The binder covers a surface of helices and short strands on a VRR-NUC domain-containing protein from Bacillota. One helix offers lysines and arginines, another mixes acidic and hydrophobic side chains, and a strand exposes backbone groups for hydrogen bonding.

Target sequence: MLEKDIEKFLNDNIKKLGGRSYKFVSPGNSGVPDRIIFLPGGRIYFVELKTKKGRPSALQKLQRRRFKELGHEVYLLYGMEDVKVFLNGIT

The binder is a nanobody, starting from this sequence: QVQLQESGGGLVQAGGSLRLSCTTSGRTFLLLVISWFRQAPGEEREFVGAIRLSDGSTYYADSVKGRFTISRDNAKNTFYLQMNSLKTEDTAVYYCAAQKSGDLDRTEDVNYWGQGTQVTVSS

Predicted starting complex, target first:
């Protein structure tokens, strides 16, 4: 299963919830989370997607710690199953 | 937020068994991993094992593999650490931990810690 398949499943379900999922890019700041997700009610989630065999890079780990220090969780989701848990949790 | 309460610690002779429990409560719906760590006096917290909530897969430190087993009871929001063939070096405070990250075996990825339960293994 490719990471892009996992990403498509996430994005499609975010749309069903009335939300928007955008690729999160910060030029010059490698390792930021893959996606920023907006949901009705002012909810925002940062998500990093990996296949079951994937691992975050050192820069991704560093950025996740920086986000957490500022009070923002980055949800590191391994495979379709973690995405399903996440989606059920935000419903 | 999330509360974790360990129980089941105590004194046991080497070769014996204990079962620890971790009951979770609060806003548990975004948790991805429940894990156990332990800390002996003067030592850093050491990874013992974990269960991934999405598929129930379990992972163990080499030092406990084959002797310790993690299981869950979803109906009671309770996780168990079954400890068999205990050794004196297993003596430690055992902590239940919960995390929103799918990474394993790192204390820096833990979002919530329990208060700990003492396990003492006598020879």
């Amino acid at each position: 299963m490719l990471e892009k398949d996992i990403e498509k499943f996430l994005n499609d379900n975010i749309k069903k919830l009335g939300g928007r999922s955008y690729k999160f890019v910060s030029p010059g700041n490698s390792g930021v989370p893959d996606r920023i997700i907006f949901l009705p009610g002012g909810r925002i989630y940062f998500v990093e997607l990996k296949t079951k065999k994937g691992r975050p890079s050192a820069l991704q780990k560093l950025q996740r710690r920086r986000f957490k220090e500022l009070g923002h969780e980055v949800y590191l989701l391994y495979g379709m199953e973690d995405v399903k848990v996440f989606l059920n949790g935000i419903t | 937020q999330v509360q974790l309460q360990e129980s089941g610690g105590g004194l046991v002779q080497a070769g014996g068994s204990l079962r620890l429990s971790c009951t979770t409560s609060g806003r548990t719906f975004l948790l991805l991993v429940i894990s156990w760590f332990r800390q002996a006096p003067g030592e850093e917290r050491e990874f013992v094992g974990a269960i991934r909530l999405s598929d129930g897969s379990t992972y163990y430190a080499d030092s406990v593999k084959g002797r310790f087993t993690i299981s869950r009871d979803n109906a009671k929001n309770t996780f168990y650490l079954q400890m068999n063939s205990l050794k004196t070096e297993d003596t430690a405070v055992y902590y239940c931990a919960a995390q929103k990250s799918g990474d394993l075996d790192r204390t820096e990825d833990v979002n919530y810690w329990g208060q700990g339960t003492q396990v003492t293994v006598s020879s």

All structures and binding effects here are predicted by computer rather than measured in a laboratory. Numbering runs sequentially along each chain, not by an antibody scheme. Every mutation is in the binder, whose binding loops are CDR1, CDR2 and CDR3.

## K100F/D109Y

Could K100F/D109Y weaken the interaction with the target? Yes, it is predicted to. In the starting CDR3, Lys100 rests against target Glu73 and Tyr75, and Asp109 forms a salt bridge with target Arg64. The variant cannot be placed reliably on the target, and neither mutation can be blamed alone. The starting design stays.

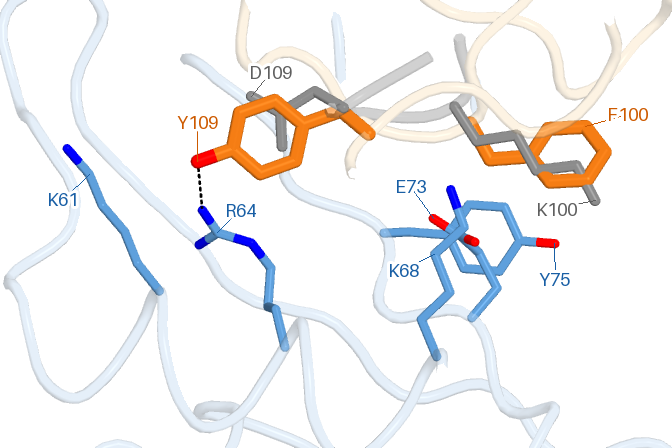
K100F/D109Y near target Arg64, Glu73 and Tyr75, with old side chains gray, new ones orange and target residues blue. Only one of the repeated predictions is pictured each time, with dashes for its possible hydrogen bonds; the text counts only contacts that most of the models share.

## R106H/D109F

Consider R106H/D109F: does it raise, lower or preserve binding? It raises predicted binding. In CDR3, Arg106 sits near the target's like-charged Lys61 and Arg65, whereas His106 touches and hydrogen-bonds to Lys61. Phe109 trades the salt bridge for packing against target Lys61 and Arg64. Reduced repulsion and new packing may together outweigh the losses, which include hydrogen bonds from binder Asp103 to target Tyr78 and from the binder's Val110 backbone to target Lys68. Both mutations are kept.

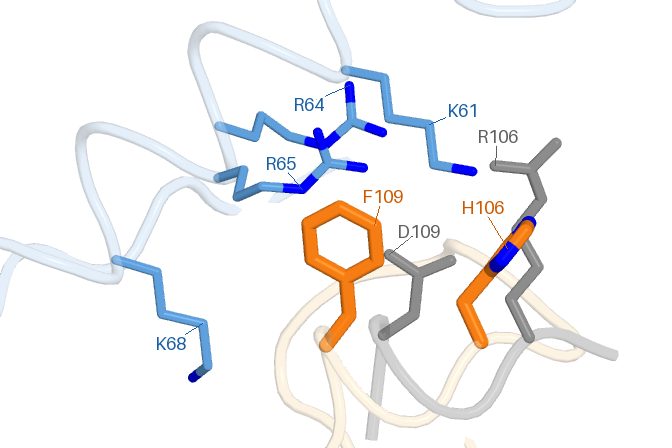
R106H/D109F beside target Lys61, Arg64, Arg65 and Lys68.

## S101W/D103L

Is S101W/D103L likely to hurt the interaction? Yes, severely, according to the prediction. In CDR3, Ser101 grazes target Arg64 and the strand around Leu76, while Asp103 pairs with Arg64 and touches Leu76. No dependable complex emerges, perhaps because tryptophan crowds the strand or leucine removes the charge pair. Neither is kept.

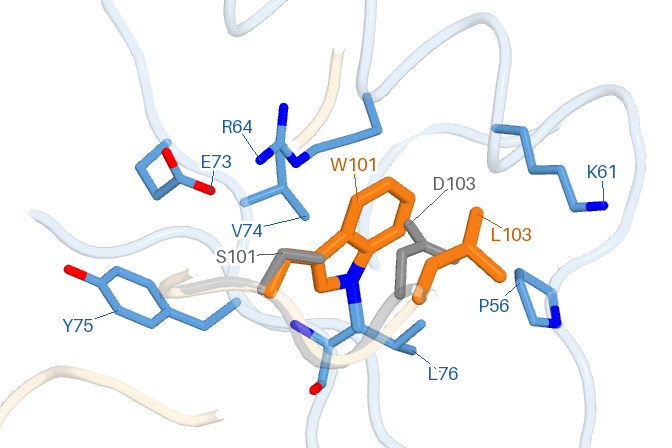
S101W/D103L with target Arg64 and Glu73 through Leu76.

## S101T

Is binding enhanced by the S101T variant? No, computed binding is essentially unaltered. Where serine makes only glancing contact, threonine hydrogen-bonds to the backbone of target Val74 and Leu76. Either small hydroxyl side chain seems to fit, but the added bonds bring no clear gain, and Ser101 stays.

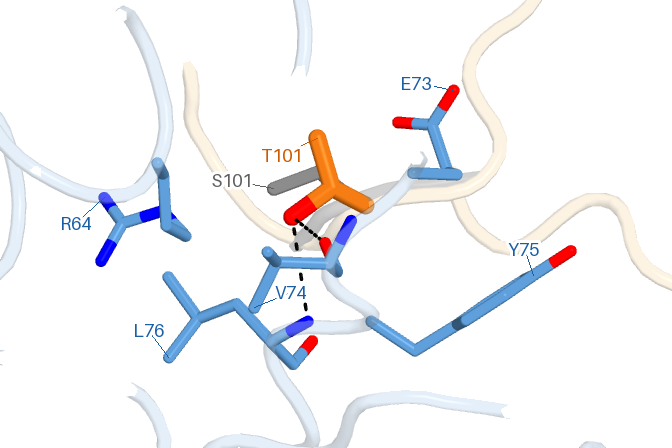
S101T beside target Arg64, Val74 and Leu76.

## D103S/N111K

After D103S/N111K, does the binder hold the target more or less avidly? Far less avidly, the model suggests, with no trustworthy binding arrangement. Serine cannot reproduce Asp103's salt bridge to target Arg64. Lysine, despite its complementary charge, may be too long to replace the hydrogen bond from CDR3's Asn111 to target Glu73. Either could be responsible, and both are dropped.

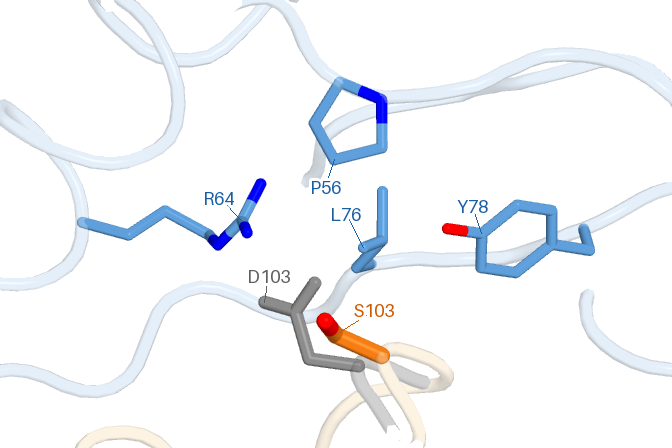
D103S with target Pro56, Arg64, Leu76 and Tyr78.

## K100W/D103E

Could K100W/D103E weaken the interaction? Yes, a large loss is predicted, and the binder's placement becomes uncertain. Tryptophan may be too bulky where Lys100 meets target Glu73 and Tyr75. Glutamate keeps Asp103's charge, but its extra length could misalign the pairing with target Arg64. The effects cannot be separated, and neither mutation is retained.

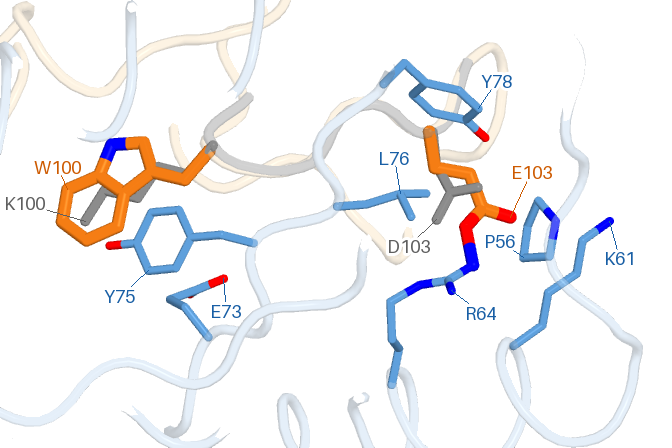
K100W/D103E near target Arg64, Glu73, Tyr75 and Leu76.

## Q99R

Consider Q99R: does binding rise, fall or hold? It rises greatly in the prediction. Neither glutamine nor arginine at this CDR3 position touches the target consistently, so direct contacts do not explain the gain. The loop may settle differently: binder Ser101 gains a hydrogen bond to target Arg64 and contact with Leu76, and binder Phe109 reaches target Arg65. Meanwhile, binder His106 leaves target Lys61, and binder Leu32 leaves target Leu77. Arg99 is carried forward.

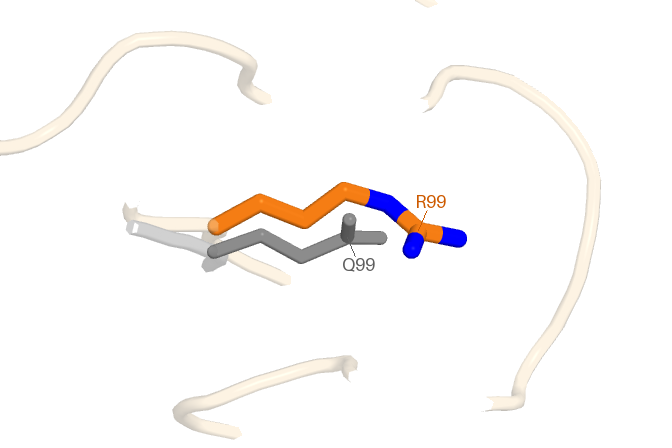
Q99R, with no target residue close enough to draw.

## N111G

Would N111G be likely to hurt the interaction? Yes, it is expected to hurt badly. Glycine removes the side chain that hydrogen-bonds to target Glu73, and the model finds no reliable complex. This single mutation points to Asn111 as important, whether for that bond or because glycine loosens the loop. Asn111 stays.

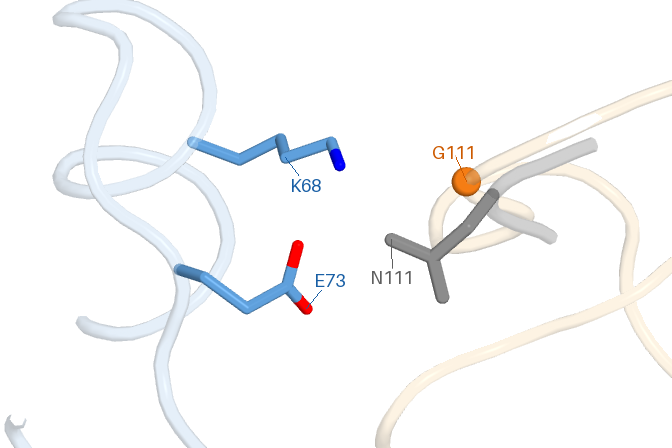
N111G near target Lys68 and Glu73.

## L32Q

Does L32Q enhance binding? Yes, predicted binding improves. In CDR1, Leu32 contacts target Val85. Glutamine keeps that contact, reaches target Leu77 and Asp82, and hydrogen-bonds to the Asp82 backbone, suggesting that a polar tip suits this partly hydrophobic site. Binder Ser101 also gains hydrogen bonds to the backbone of target Val74 and Leu76. Gln32 joins the best design so far.

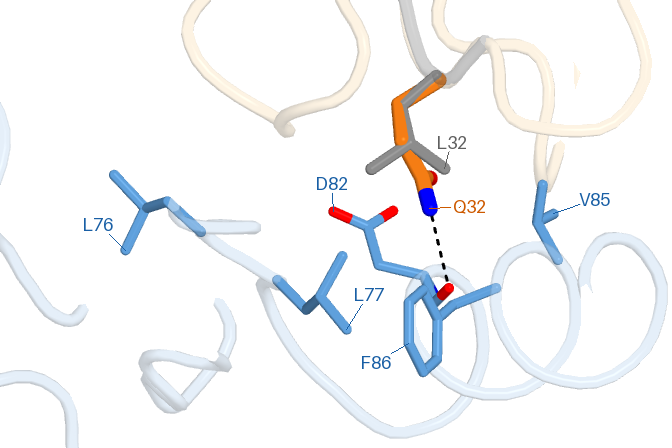
L32Q among target Leu77, Asp82 and Val85.

## Q32F/K100D

After Q32F/K100D, is the target bound more or less avidly? Much less avidly, by prediction, and no convincing complex forms. Phenylalanine cannot make Gln32's hydrogen bond to the target's Asp82 backbone, while Asp100 would put a negative charge near target Glu73. Both are plausible causes, and both mutations are discarded.

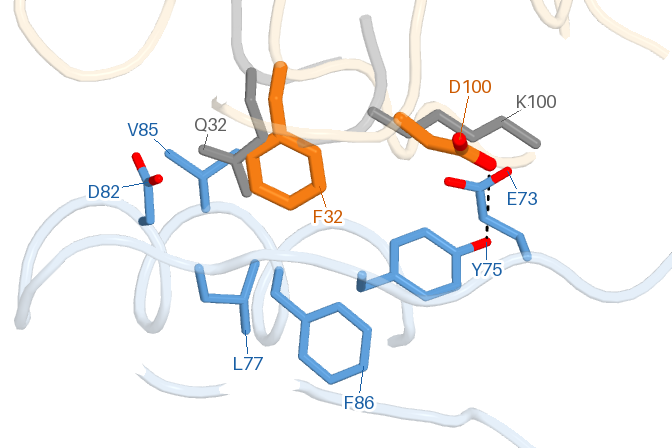
Q32F/K100D with target Glu73, Tyr75, Asp82 and Val85.

## K100F/G102S

Could K100F/G102S weaken the interaction? Yes, modelled binding falls sharply, leaving the variant's contacts uncertain. In CDR3, Gly102 makes a backbone-to-backbone hydrogen bond with target Leu76, a close approach that may leave no room for serine. A rigid ring replacing Lys100 may also fit poorly against target Glu73 and Tyr75. The best design so far stands.

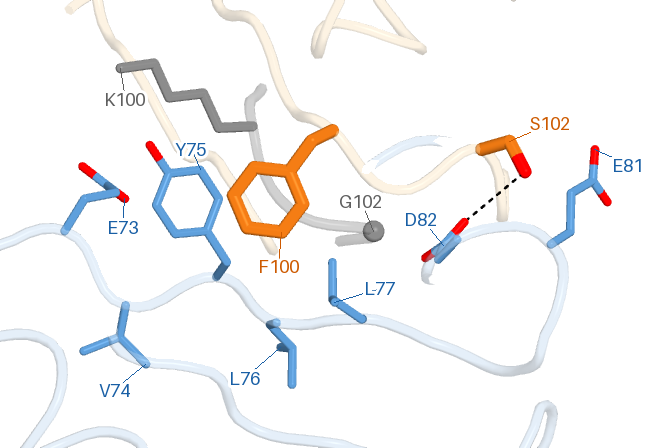
K100F/G102S along target Glu73 through Leu77.

## F29S/L104Y

Take F29S/L104Y: does it raise, lower or preserve binding? It raises computed binding. In CDR1, Phe29 lies against target Gly89, whereas serine hydrogen-bonds to that residue's backbone. Position 104 in CDR3 makes no lasting target contact as leucine or tyrosine. The new bond may help, but so might an indirect effect of Tyr104. Both are carried forward.

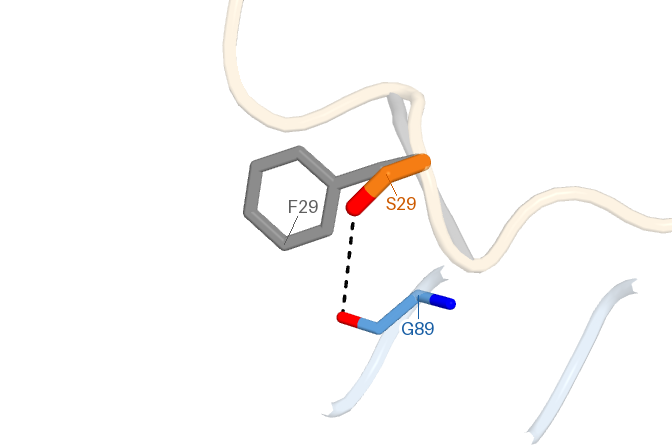
F29S beside target Gly89.

## K100L

Is K100L likely to hurt the interaction? No, it is predicted to stay about the same. Leucine rests against target Glu73 and Tyr75 as lysine does, which suggests that the aliphatic chain matters more here than the positive charge. Lys100 remains.

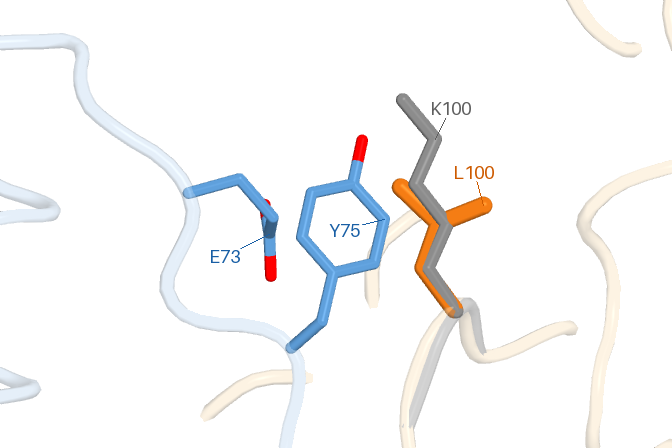
K100L against target Glu73 and Tyr75.

## L31Y

Is binding enhanced by L31Y? No, it is diminished in the model. Leucine and tyrosine at this CDR1 position both merely brush target Val85. However, binder Leu30 loses contact with target Phe86, and binder Ser54 loses its hydrogen bond to target Asp82, so the larger ring may displace nearby loops. Leu31 stays.

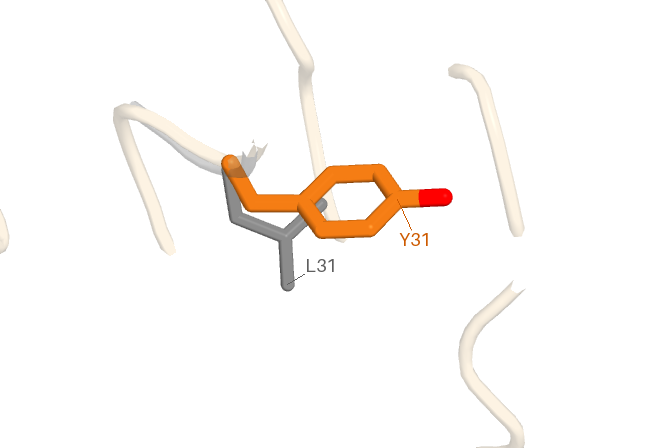
L31Y, with no target residue near enough to show.

## S29L

After S29L, does the binder bind more or less avidly? Apparently neither, as predicted binding looks unchanged. Leucine gives up serine's hydrogen bond to the target's Gly89 backbone and only skims Val85, Asn88 and Gly89. That bond therefore seems dispensable, although Ser29 is retained.

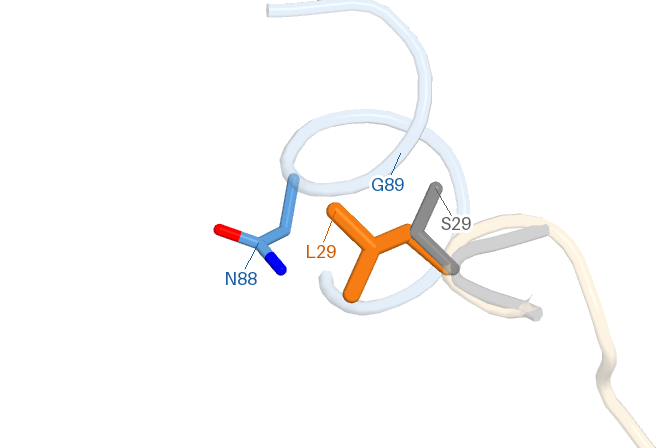
S29L near target Asn88 and Gly89.

## K100G/N111P

Could K100G/N111P weaken the interaction? Yes, the predicted loss is large, and no well-defined complex results. Glycine lacks the side chain with which Lys100 meets target Glu73 and Tyr75. Proline removes Asn111's amide, which bonds to Glu73, and may distort CDR3. Neither mutation is kept.

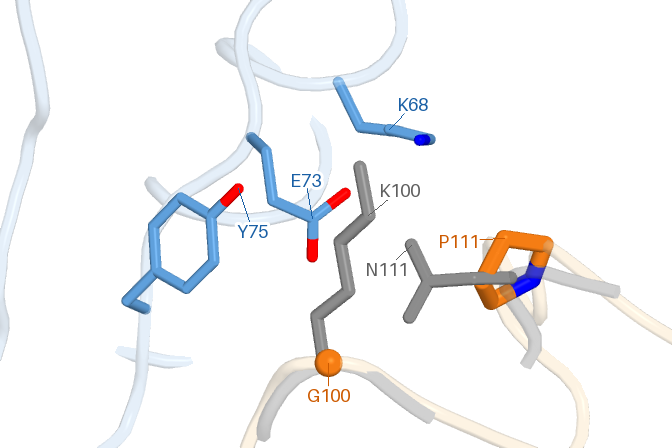
K100G/N111P with target Lys68, Glu73 and Tyr75.

## What the target favors

The best design overall carries F29S/L32Q/Q99R/L104Y/R106H/D109F and is predicted to bind far better than the start.

Its sequence is: QVQLQESGGGLVQAGGSLRLSCTTSGRTSLLQVISWFRQAPGEEREFVGAIRLSDGSTYYADSVKGRFTISRDNAKNTFYLQMNSLKTEDTAVYYCAARKSGDYDHTEFVNYWGQGTQVTVSS

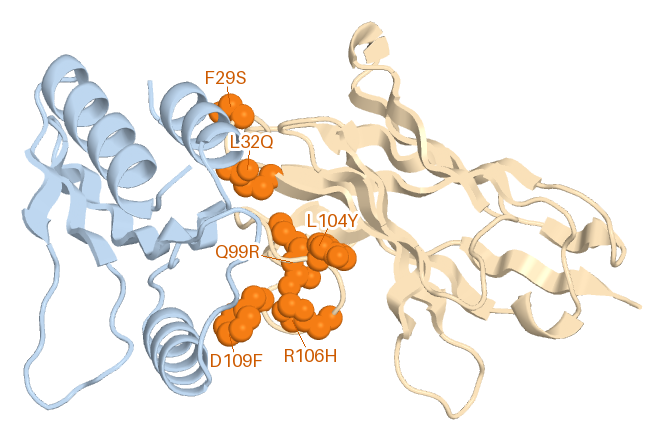
The whole final complex, with the target pale blue, the binder pale orange and side chains that differ from the start as orange spheres.

The predictions favor a CDR3 that fits closely along the target's strand: lysine or leucine at 100 against target Glu73 and Tyr75, serine or threonine at 101, and Gly102 bonded to the target's Leu76 backbone. Binder Asn111 adds a hydrogen bond to target Glu73. At the basic helix, binder Asp103 and Glu108 pair with target Arg64 and Arg65, while binder Phe109 lies against both. Arginine at binder position 99 is strongly favored, apparently for an indirect reason.

At the other helix, the favored design mixes packing with polar contacts. Binder Leu30 covers target Phe86 and Gly89, and binder Gln32 both packs and hydrogen-bonds at target Asp82. In CDR2, Arg52 and Ser54 also engage Asp82, and Asp55 pairs with target Lys52, although no variant tests these positions.

The predictions disfavor glycine at binder position 111 and tyrosine at 31. With less certainty, since the evidence comes from paired mutations, they also argue against replacing Asp103, adding bulk at 102, placing a large ring at 32 or 101, using an aromatic residue, aspartate or glycine at 100, and leaving Arg106 facing the target's positive charges.